The target is a phage tail fibre protein N-terminal domain-containing protein from Lachnoanaerobaculum.

Target sequence: MANAVILNQAKLKLLRARSGDIPFPIVTHMAFGTGGVSAGGEAIEPNENATSLVHEVLRKALDSHSFDNNKTMKYTGTIRNNECVGEKISELALVDSDGDIVCIKTFSAKQKDADIEMTFDIYDTF

Starting binder: LVERLPPAQRDLLENKATFVRSFRNADGYRTYEFYNERAGETYRFYEVTENILILEFYDGDELFNTMRYRKDLQ

The predicted pose of the binder on its target:
Amino acid sequence: MANAVILNQAKLKLLRARSGDIPFPIVTHMAFGTGGVSAGGEAIEPNENATSLVHEVLRKALDSHSFDNNKTMKYTGTIRNNECVGEKISELALVDSDGDIVCIKTFSAKQKDADIEMTFDIYDTF
Amino acid sequence: LVERLPPAQRDLLENKATFVRSFRNADGYRTYEFYNERAGETYRFYEVTENILILEFYDGDELFNTMRYRKDLQ
């Protein structure tokens, strides 16, 4: 799966935002985790009803976002050399300004060590 | 070709993925491409300097993760 799975809680917030019941929940952070994989390390598709990563180990402000090709928003986040040392990163999420998870992507576990900086991109499109 | 990567990533490219091709990327670096059928991921590996290696992870045509290795920290 090339794209993150949009969570039902985010869809519900968008409905309320479009109606004017709540302010629009902007995306502010990326979260990283070590869950969402089988015992063999293969990605398991996220459950749309999830409200969190399986095992979150880091949450930080996005590096940037950019609008590409008139249809796609790219969000970028970085795990620095000194962060998550010794972890096997296998899931990431976008987080809104209320701290709610918007979407989750799972992938085969990636070993993070001190000599590695990991930059992640998530693409959002309709 | 992959012996310059740390052990975990060397194991990934040698034992979990299949070499596809080599080419020169847009920045002029000789790039080695691999495919991991089980994970459905494409990897592109190249050297920027003698101390800096880049390993890119693609889901289809979409780059989702870039690992920058500092070999002087090995």

Every structure and binding outcome here comes from computer prediction, and none has been measured in the lab.

## Arg70 to Pro

We begin by changing the binder's Arg70, on its fifth strand, to Pro, and predicted affinity hardly moves. Arg70 makes a backbone hydrogen bond with target Asp115, whereas proline, which lacks an amide hydrogen, only grazes that residue. The bond seems dispensable here. The starting design remains the current lead.

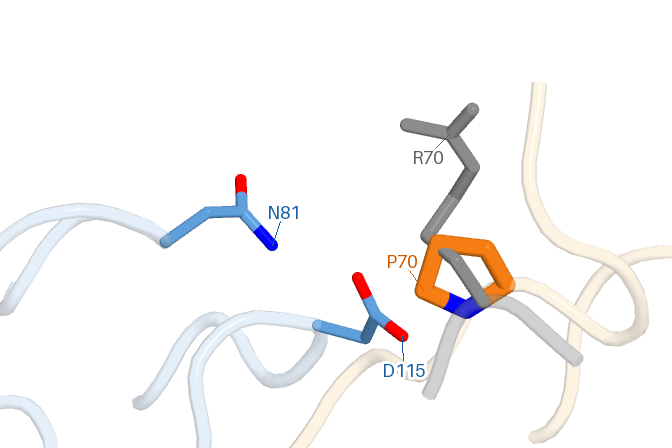
Arg70 to Pro near target Asn81 and Asp115, with the old side chain gray, the new one orange and target residues blue. These views use one predicted model apiece and draw its polar contacts as dashes; the description keeps to bonds found in a majority of the models.

## Met67 to Phe

For predicted binding, Met67 to Phe is detrimental. On the same strand, both side chains rest against target Lys110, Ile116 and Met118. But the binder's Ala8, Arg38 and Glu41 each lose a contact, so the rigid ring may shift the fit where flexible methionine can adapt. We keep Met67.

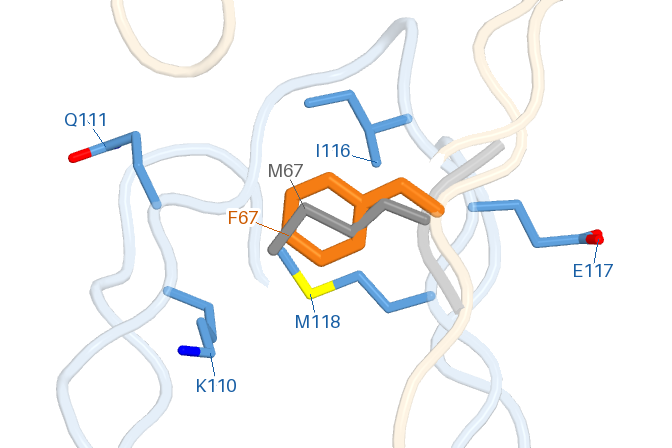
Met67 to Phe among target Lys110, Ile116 and Met118.

## Arg68 to Gly, Leu73 to Tyr

The variant with Arg68 to Gly and Leu73 to Tyr is one to drop, with weaker predicted binding. Glycine preserves the backbone bond to target Glu117, though it generally destabilizes strands. In the following loop, tyrosine gives up leucine's packing on target Asp115, and the binder's Arg70 loses its bond there too. Either change could be responsible.

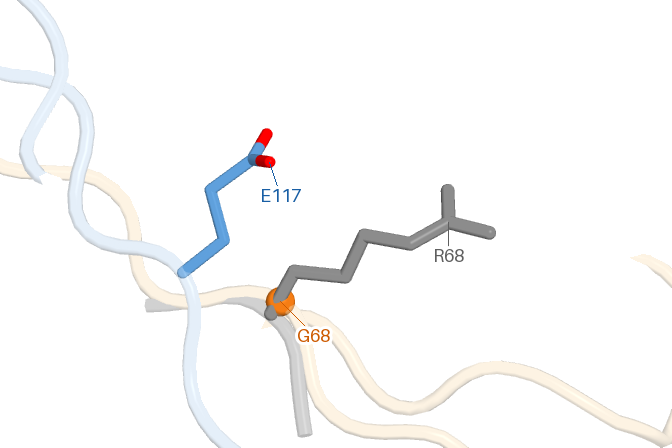
Arg68 to Gly opposite target Glu117.

## Arg38 to His

If Arg38 to His is introduced, the predicted verdict is essentially no change. This binder loop residue still lies against target Glu42, with a hydrogen bond replacing the salt bridge. A polar partner appears to be enough, and the current lead stands.

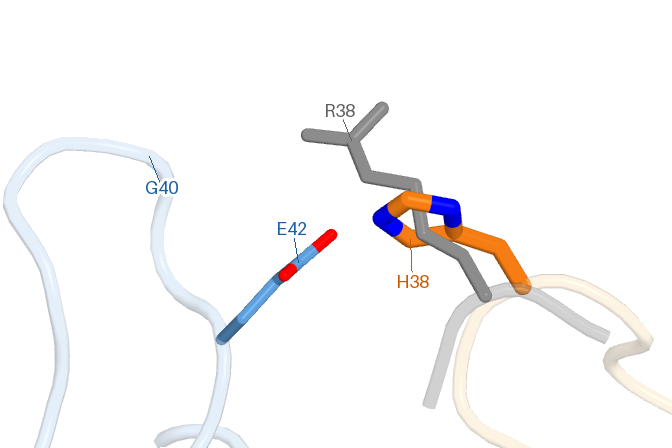
Arg38 to His near target Gly40 and Glu42.

## Phe57 to Val

Under Phe57 to Val, on the binder's fourth strand, predicted affinity moves upward. Valine touches target Lys110, as phenylalanine does, and the binder's Asn65 gains a hydrogen bond to the backbone of target Thr119. Perhaps the smaller residue, well suited to strands, lets the proteins settle together. This variant becomes the current lead.

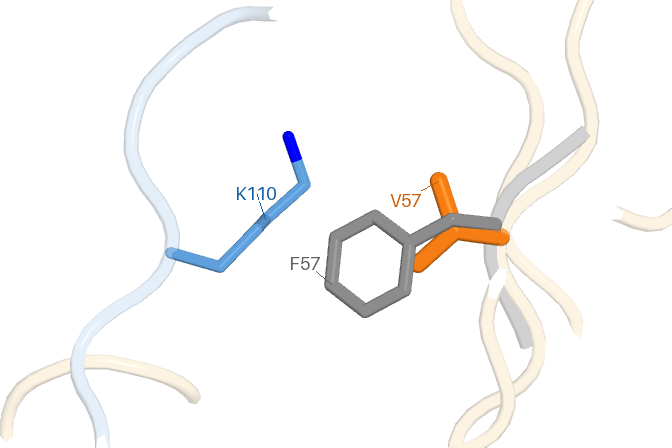
Phe57 to Val beside target Lys110.

## Glu41 to Gln

Glu41 to Gln is predicted to be detrimental to binding. From the binder's third strand, glutamate hydrogen-bonds to target Ser108 and forms a salt bridge with target Lys110. Glutamine holds neither, and the binder's first helix loses touch with target Gln111. The two side chains are nearly the same shape, which points to the charge. We keep Glu41.

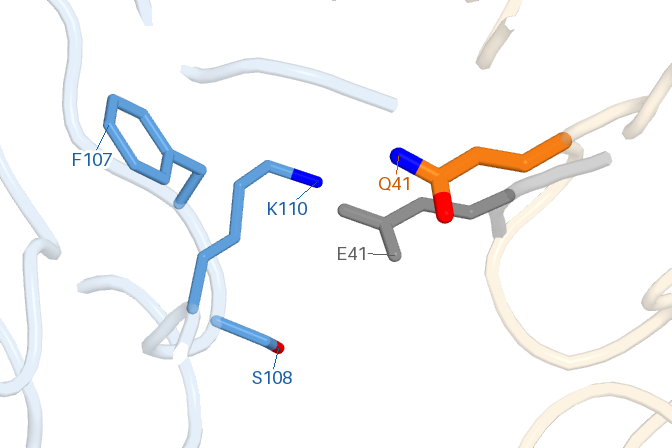
Glu41 to Gln near target Phe107, Ser108 and Lys110.

## Ala8 to Tyr, Asn65 to Tyr

We pair Ala8 to Tyr with Asn65 to Tyr, and discard the result: predicted binding is far worse. In the binder's helix, Tyr8 stays against target Gln111 and adds a bond to the backbone of target Ala109. On the fifth strand, Tyr65 keeps target Phe120 but trades the Thr119 bond for contact with Lys110. The binder's Val57 and Met67 both lose that lysine, suggesting crowding, though we cannot say which ring is to blame.

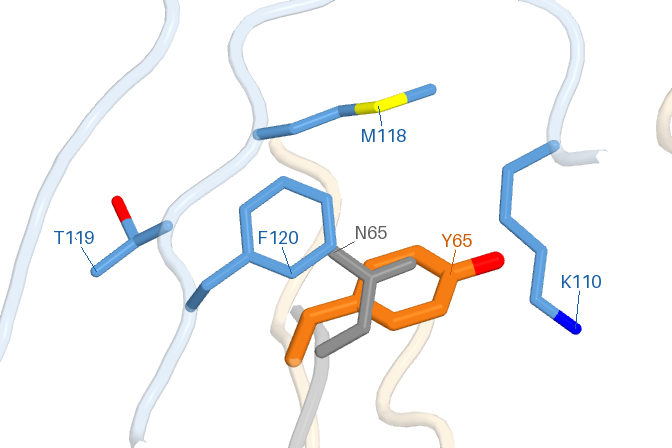
Asn65 to Tyr among target Lys110, Met118, Thr119 and Phe120.

## Met67 to Tyr

With Met67 to Tyr, the predicted verdict is severe impairment. Tyrosine meets the same target residues as methionine, Lys110, Ile116 and Met118, while the binder's Val57 loses Lys110. Its Phe64 gains hydrophobic contacts, to no avail. Both aromatics have now fared poorly here, suggesting too little room for a ring, so Met67 stays.

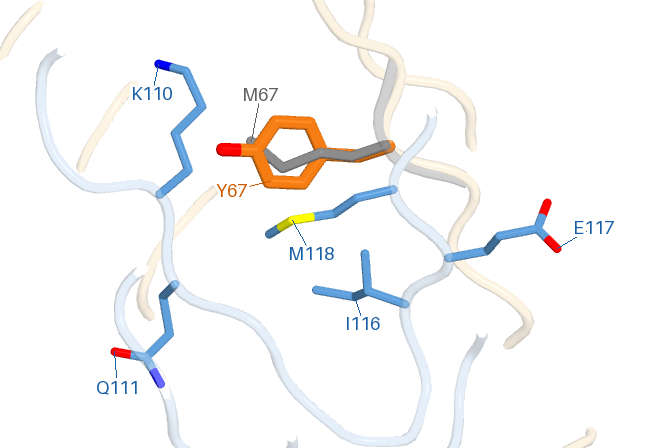
Met67 to Tyr among target Lys110, Ile116 and Met118.

## Leu63 to Gln

Under Leu63 to Gln, predicted affinity holds about level. This fifth-strand position bonds to target Tyr123 through its own backbone, which glutamine can do just as leucine does. The current lead is unchanged.

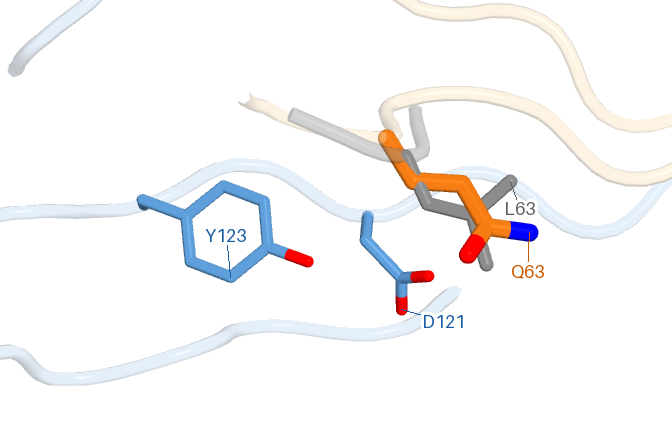
Leu63 to Gln near target Asp121 and Tyr123.

## Leu63 to Arg, Asn65 to Leu

For predicted binding, Leu63 to Arg together with Asn65 to Leu is beneficial. Arg63 exchanges the bond to target Tyr123 for a salt bridge with target Asp121. Leu65 gives up the bond to target Thr119 and sits against Met118 as well as Phe120, a natural setting for a hydrophobic side chain. The binder's Leu12 also reaches target Lys110. We cannot divide the credit, and both changes enter the current lead.

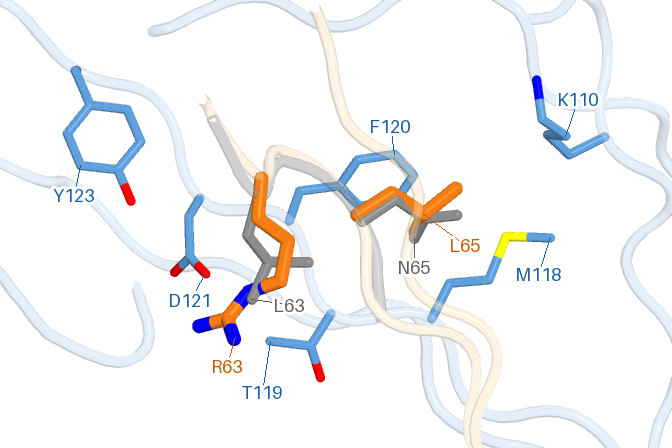
Leu63 to Arg and Asn65 to Leu near target Met118, Phe120, Asp121 and Tyr123.

## Leu65 to Arg

The Leu65 to Arg variant is one to drop, as it is predicted to bind much worse. Arginine keeps target Phe120 but leaves Met118 and brings its positive charge close to target Lys110. The binder's Pro6, Ala8 and Gln9 lose contacts too. Repulsion, and a charge in hydrophobic surroundings, are the likely costs.

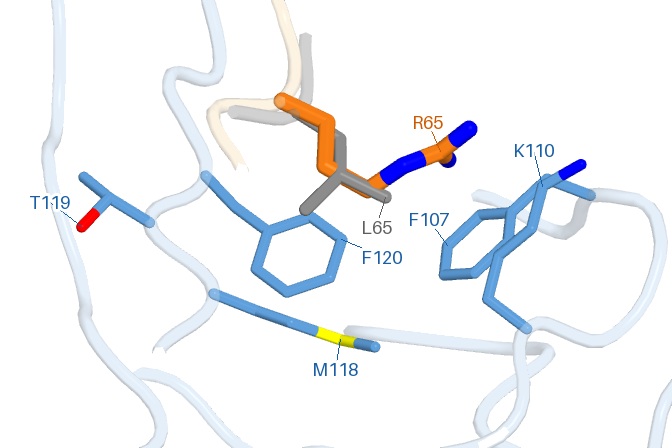
Leu65 to Arg among target Phe107, Lys110, Met118 and Phe120.

## Arg38 to Phe, Phe64 to Leu

If we introduce Arg38 to Phe and Phe64 to Leu, the predicted verdict is impairment. Phe38 cannot offer target Glu42 a polar partner and makes no lasting contact. On the fifth strand, Leu64 retains target Lys105, Phe107 and the backbone bond to Asp121, and adds Phe120. The binder's Leu12 and Met67 lose target Lys110. The loop change looks suspect, but is not isolated, and we take neither.

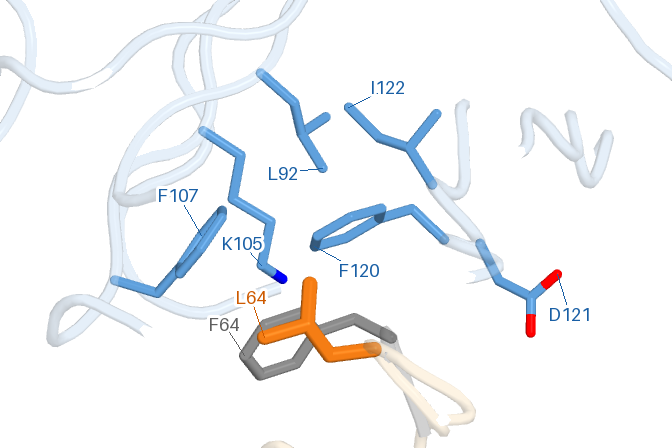
Phe64 to Leu among target Lys105, Phe107, Phe120 and Asp121.

## Gln9 to Leu, Leu65 to Met

Under Gln9 to Leu plus Leu65 to Met, predicted affinity scarcely shifts. In the binder's helix, Leu9 forfeits the hydrogen bond to target Gln111's backbone and only brushes target Ile116. Met65 keeps target Phe120 and exchanges Met118 for Phe107 and Lys110. The changes may be individually harmless or may cancel, and the current lead stays.

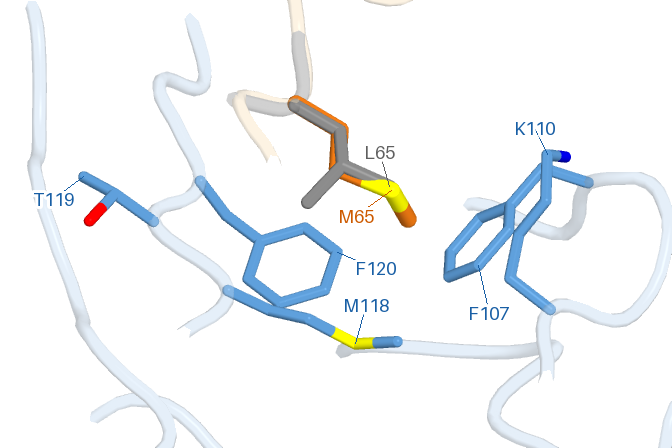
Leu65 to Met, from the paired variant, among target Phe107, Lys110, Met118 and Phe120.

## Leu65 to Met

On its own, Leu65 to Met is neutral for predicted binding. Methionine again lies against target Phe107, Lys110 and Phe120, so either medium-sized hydrophobic residue seems to serve. This also suggests that losing the binder's Gln9 bond costs little. We retain Leu65.

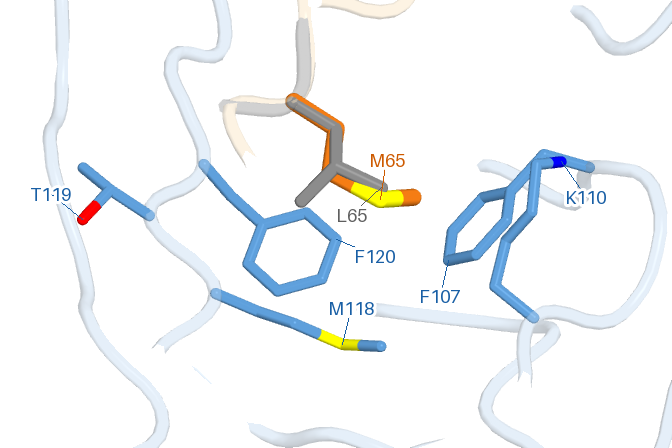
Leu65 to Met alone, among target Phe107, Lys110, Met118 and Phe120.

## Tyr69 to Ile

The Tyr69 to Ile variant is a keeper, with better predicted binding. In the current lead, this fifth-strand tyrosine leans on target Asp115. Isoleucine lies against target Ile116 instead, and the binder's Asp59 gains packing on target Ala2. Matching two hydrophobic, strand-favoring side chains plausibly explains the gain, and we carry Ile69 forward.

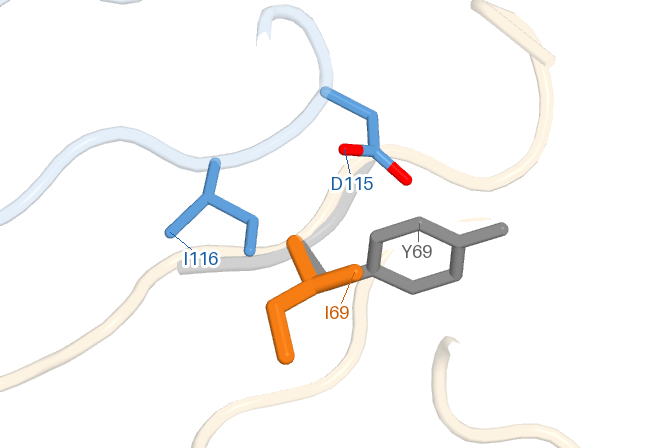
Tyr69 to Ile beside target Asp115 and Ile116.

## Glu41 to Gly, Glu62 to Lys

With Glu41 to Gly and Glu62 to Lys, the predicted verdict is impairment. Glycine abandons the hydrogen bonds to target Ser108 and the salt bridge to target Lys110. On the fifth strand, Lys62 touches target Tyr123 just as glutamate does. The earlier glutamine result makes position 41 the likelier cause, though the charge reversal may contribute. Both glutamates stay.

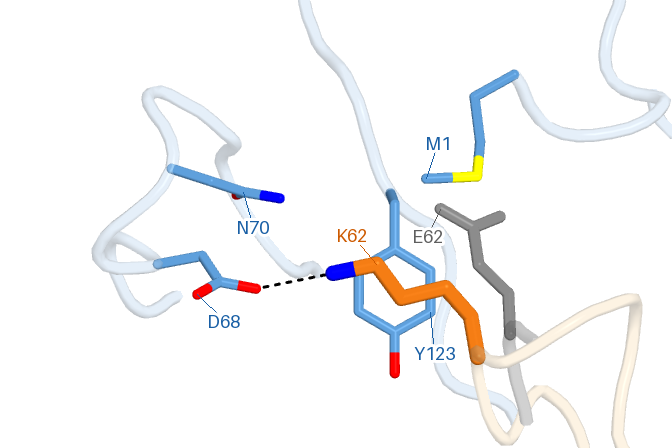
Glu62 to Lys near target Met1, Asp68, Asn70 and Tyr123.

## Thr66 to Val

Under Thr66 to Val, predicted affinity stays about where it is. The similarly shaped valine maintains the fifth strand's backbone pairing with target Thr119. The binder's Arg63 loses its salt bridge to target Asp121, but also moves away from the like-charged target Lys74 and bonds to Tyr123, so that bridge seems replaceable. We keep Thr66.

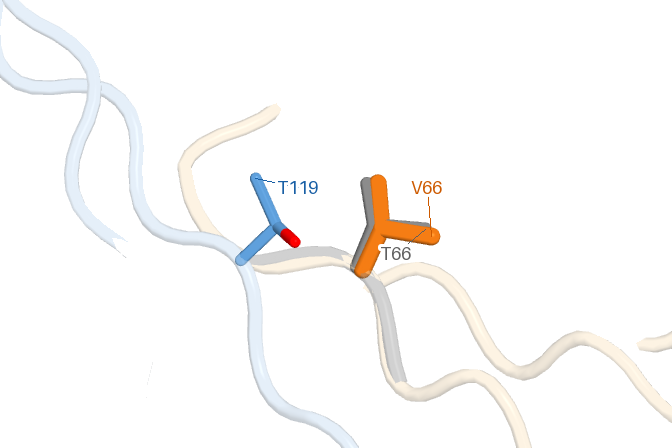
Thr66 to Val opposite target Thr119.

## Glu41 to Phe, Met67 to Leu

For predicted binding, Glu41 to Phe with Met67 to Leu is detrimental. Phe41 lies against target Phe107 but sacrifices the polar links to Ser108 and Lys110. Leu67 preserves contact with target Ile116 and Met118, although the binder's Ile69 loses Ile116. Removing Glu41 is again the likely cost, leaving leucine's own effect unknown. Neither change is kept.

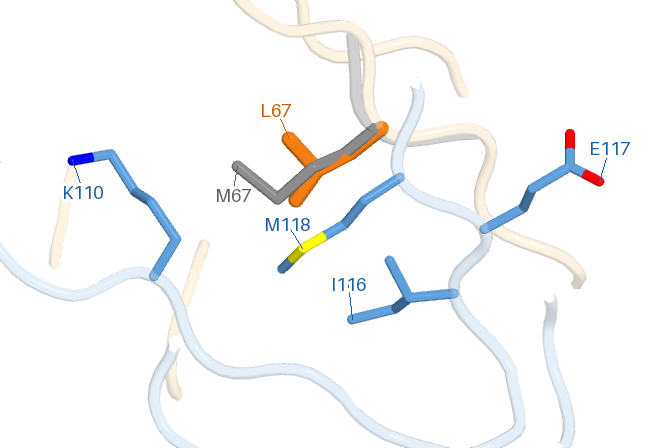
Met67 to Leu among target Lys110, Ile116 and Met118.

## What the target wants

The best design overall combines Phe57 to Val, Leu63 to Arg, Asn65 to Leu and Tyr69 to Ile. It is predicted to bind far better than the starting design, and its modelled interface is a confident one.

Final binder: LVERLPPAQRDLLENKATFVRSFRNADGYRTYEFYNERAGETYRFYEVTENILILEVYDGDERFLTMRIRKDLQ

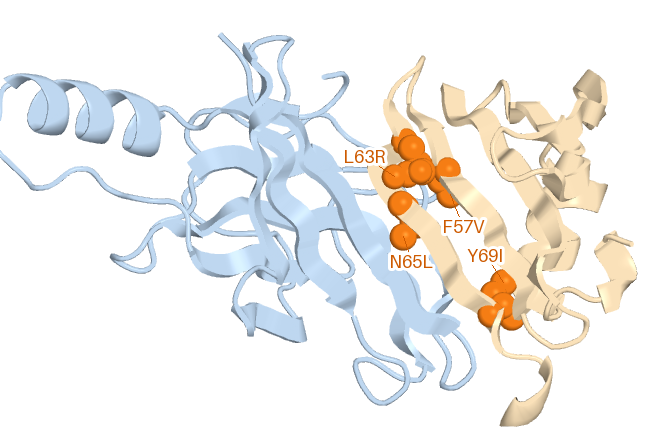
The final complex, with the target pale blue, the binder pale orange and side chains that differ from the start as orange spheres.

The predictions favor a binder strand that pairs, through the backbones of residues 64, 66, 68 and 70, with target Asp121, Thr119, Glu117 and Asp115. Along it, they favor medium-sized hydrophobic side chains: Leu or Met at 65 against target Phe120, Met at 67 against Ile116 and Met118, and Ile at 69 against Ile116. The binder's Phe64 covers target Lys105 and Phe107.

Around target Lys110, they favor a compact Val at binder position 57 and a negative charge at 41, where glutamate also holds target Ser108. Binder position 38 does equally well with Arg or His facing target Glu42. Arg63 can pair with target Asp121, though its separate contribution is unproven, and binder positions 9, 66 and 70 tolerate the substitutions tried.

The predictions argue against aromatic rings at binder position 67, a positive charge at 65, and removing the charge at 41. They also caution against tyrosines at 8 and 65 together, where the modelled binding falls sharply despite new contacts.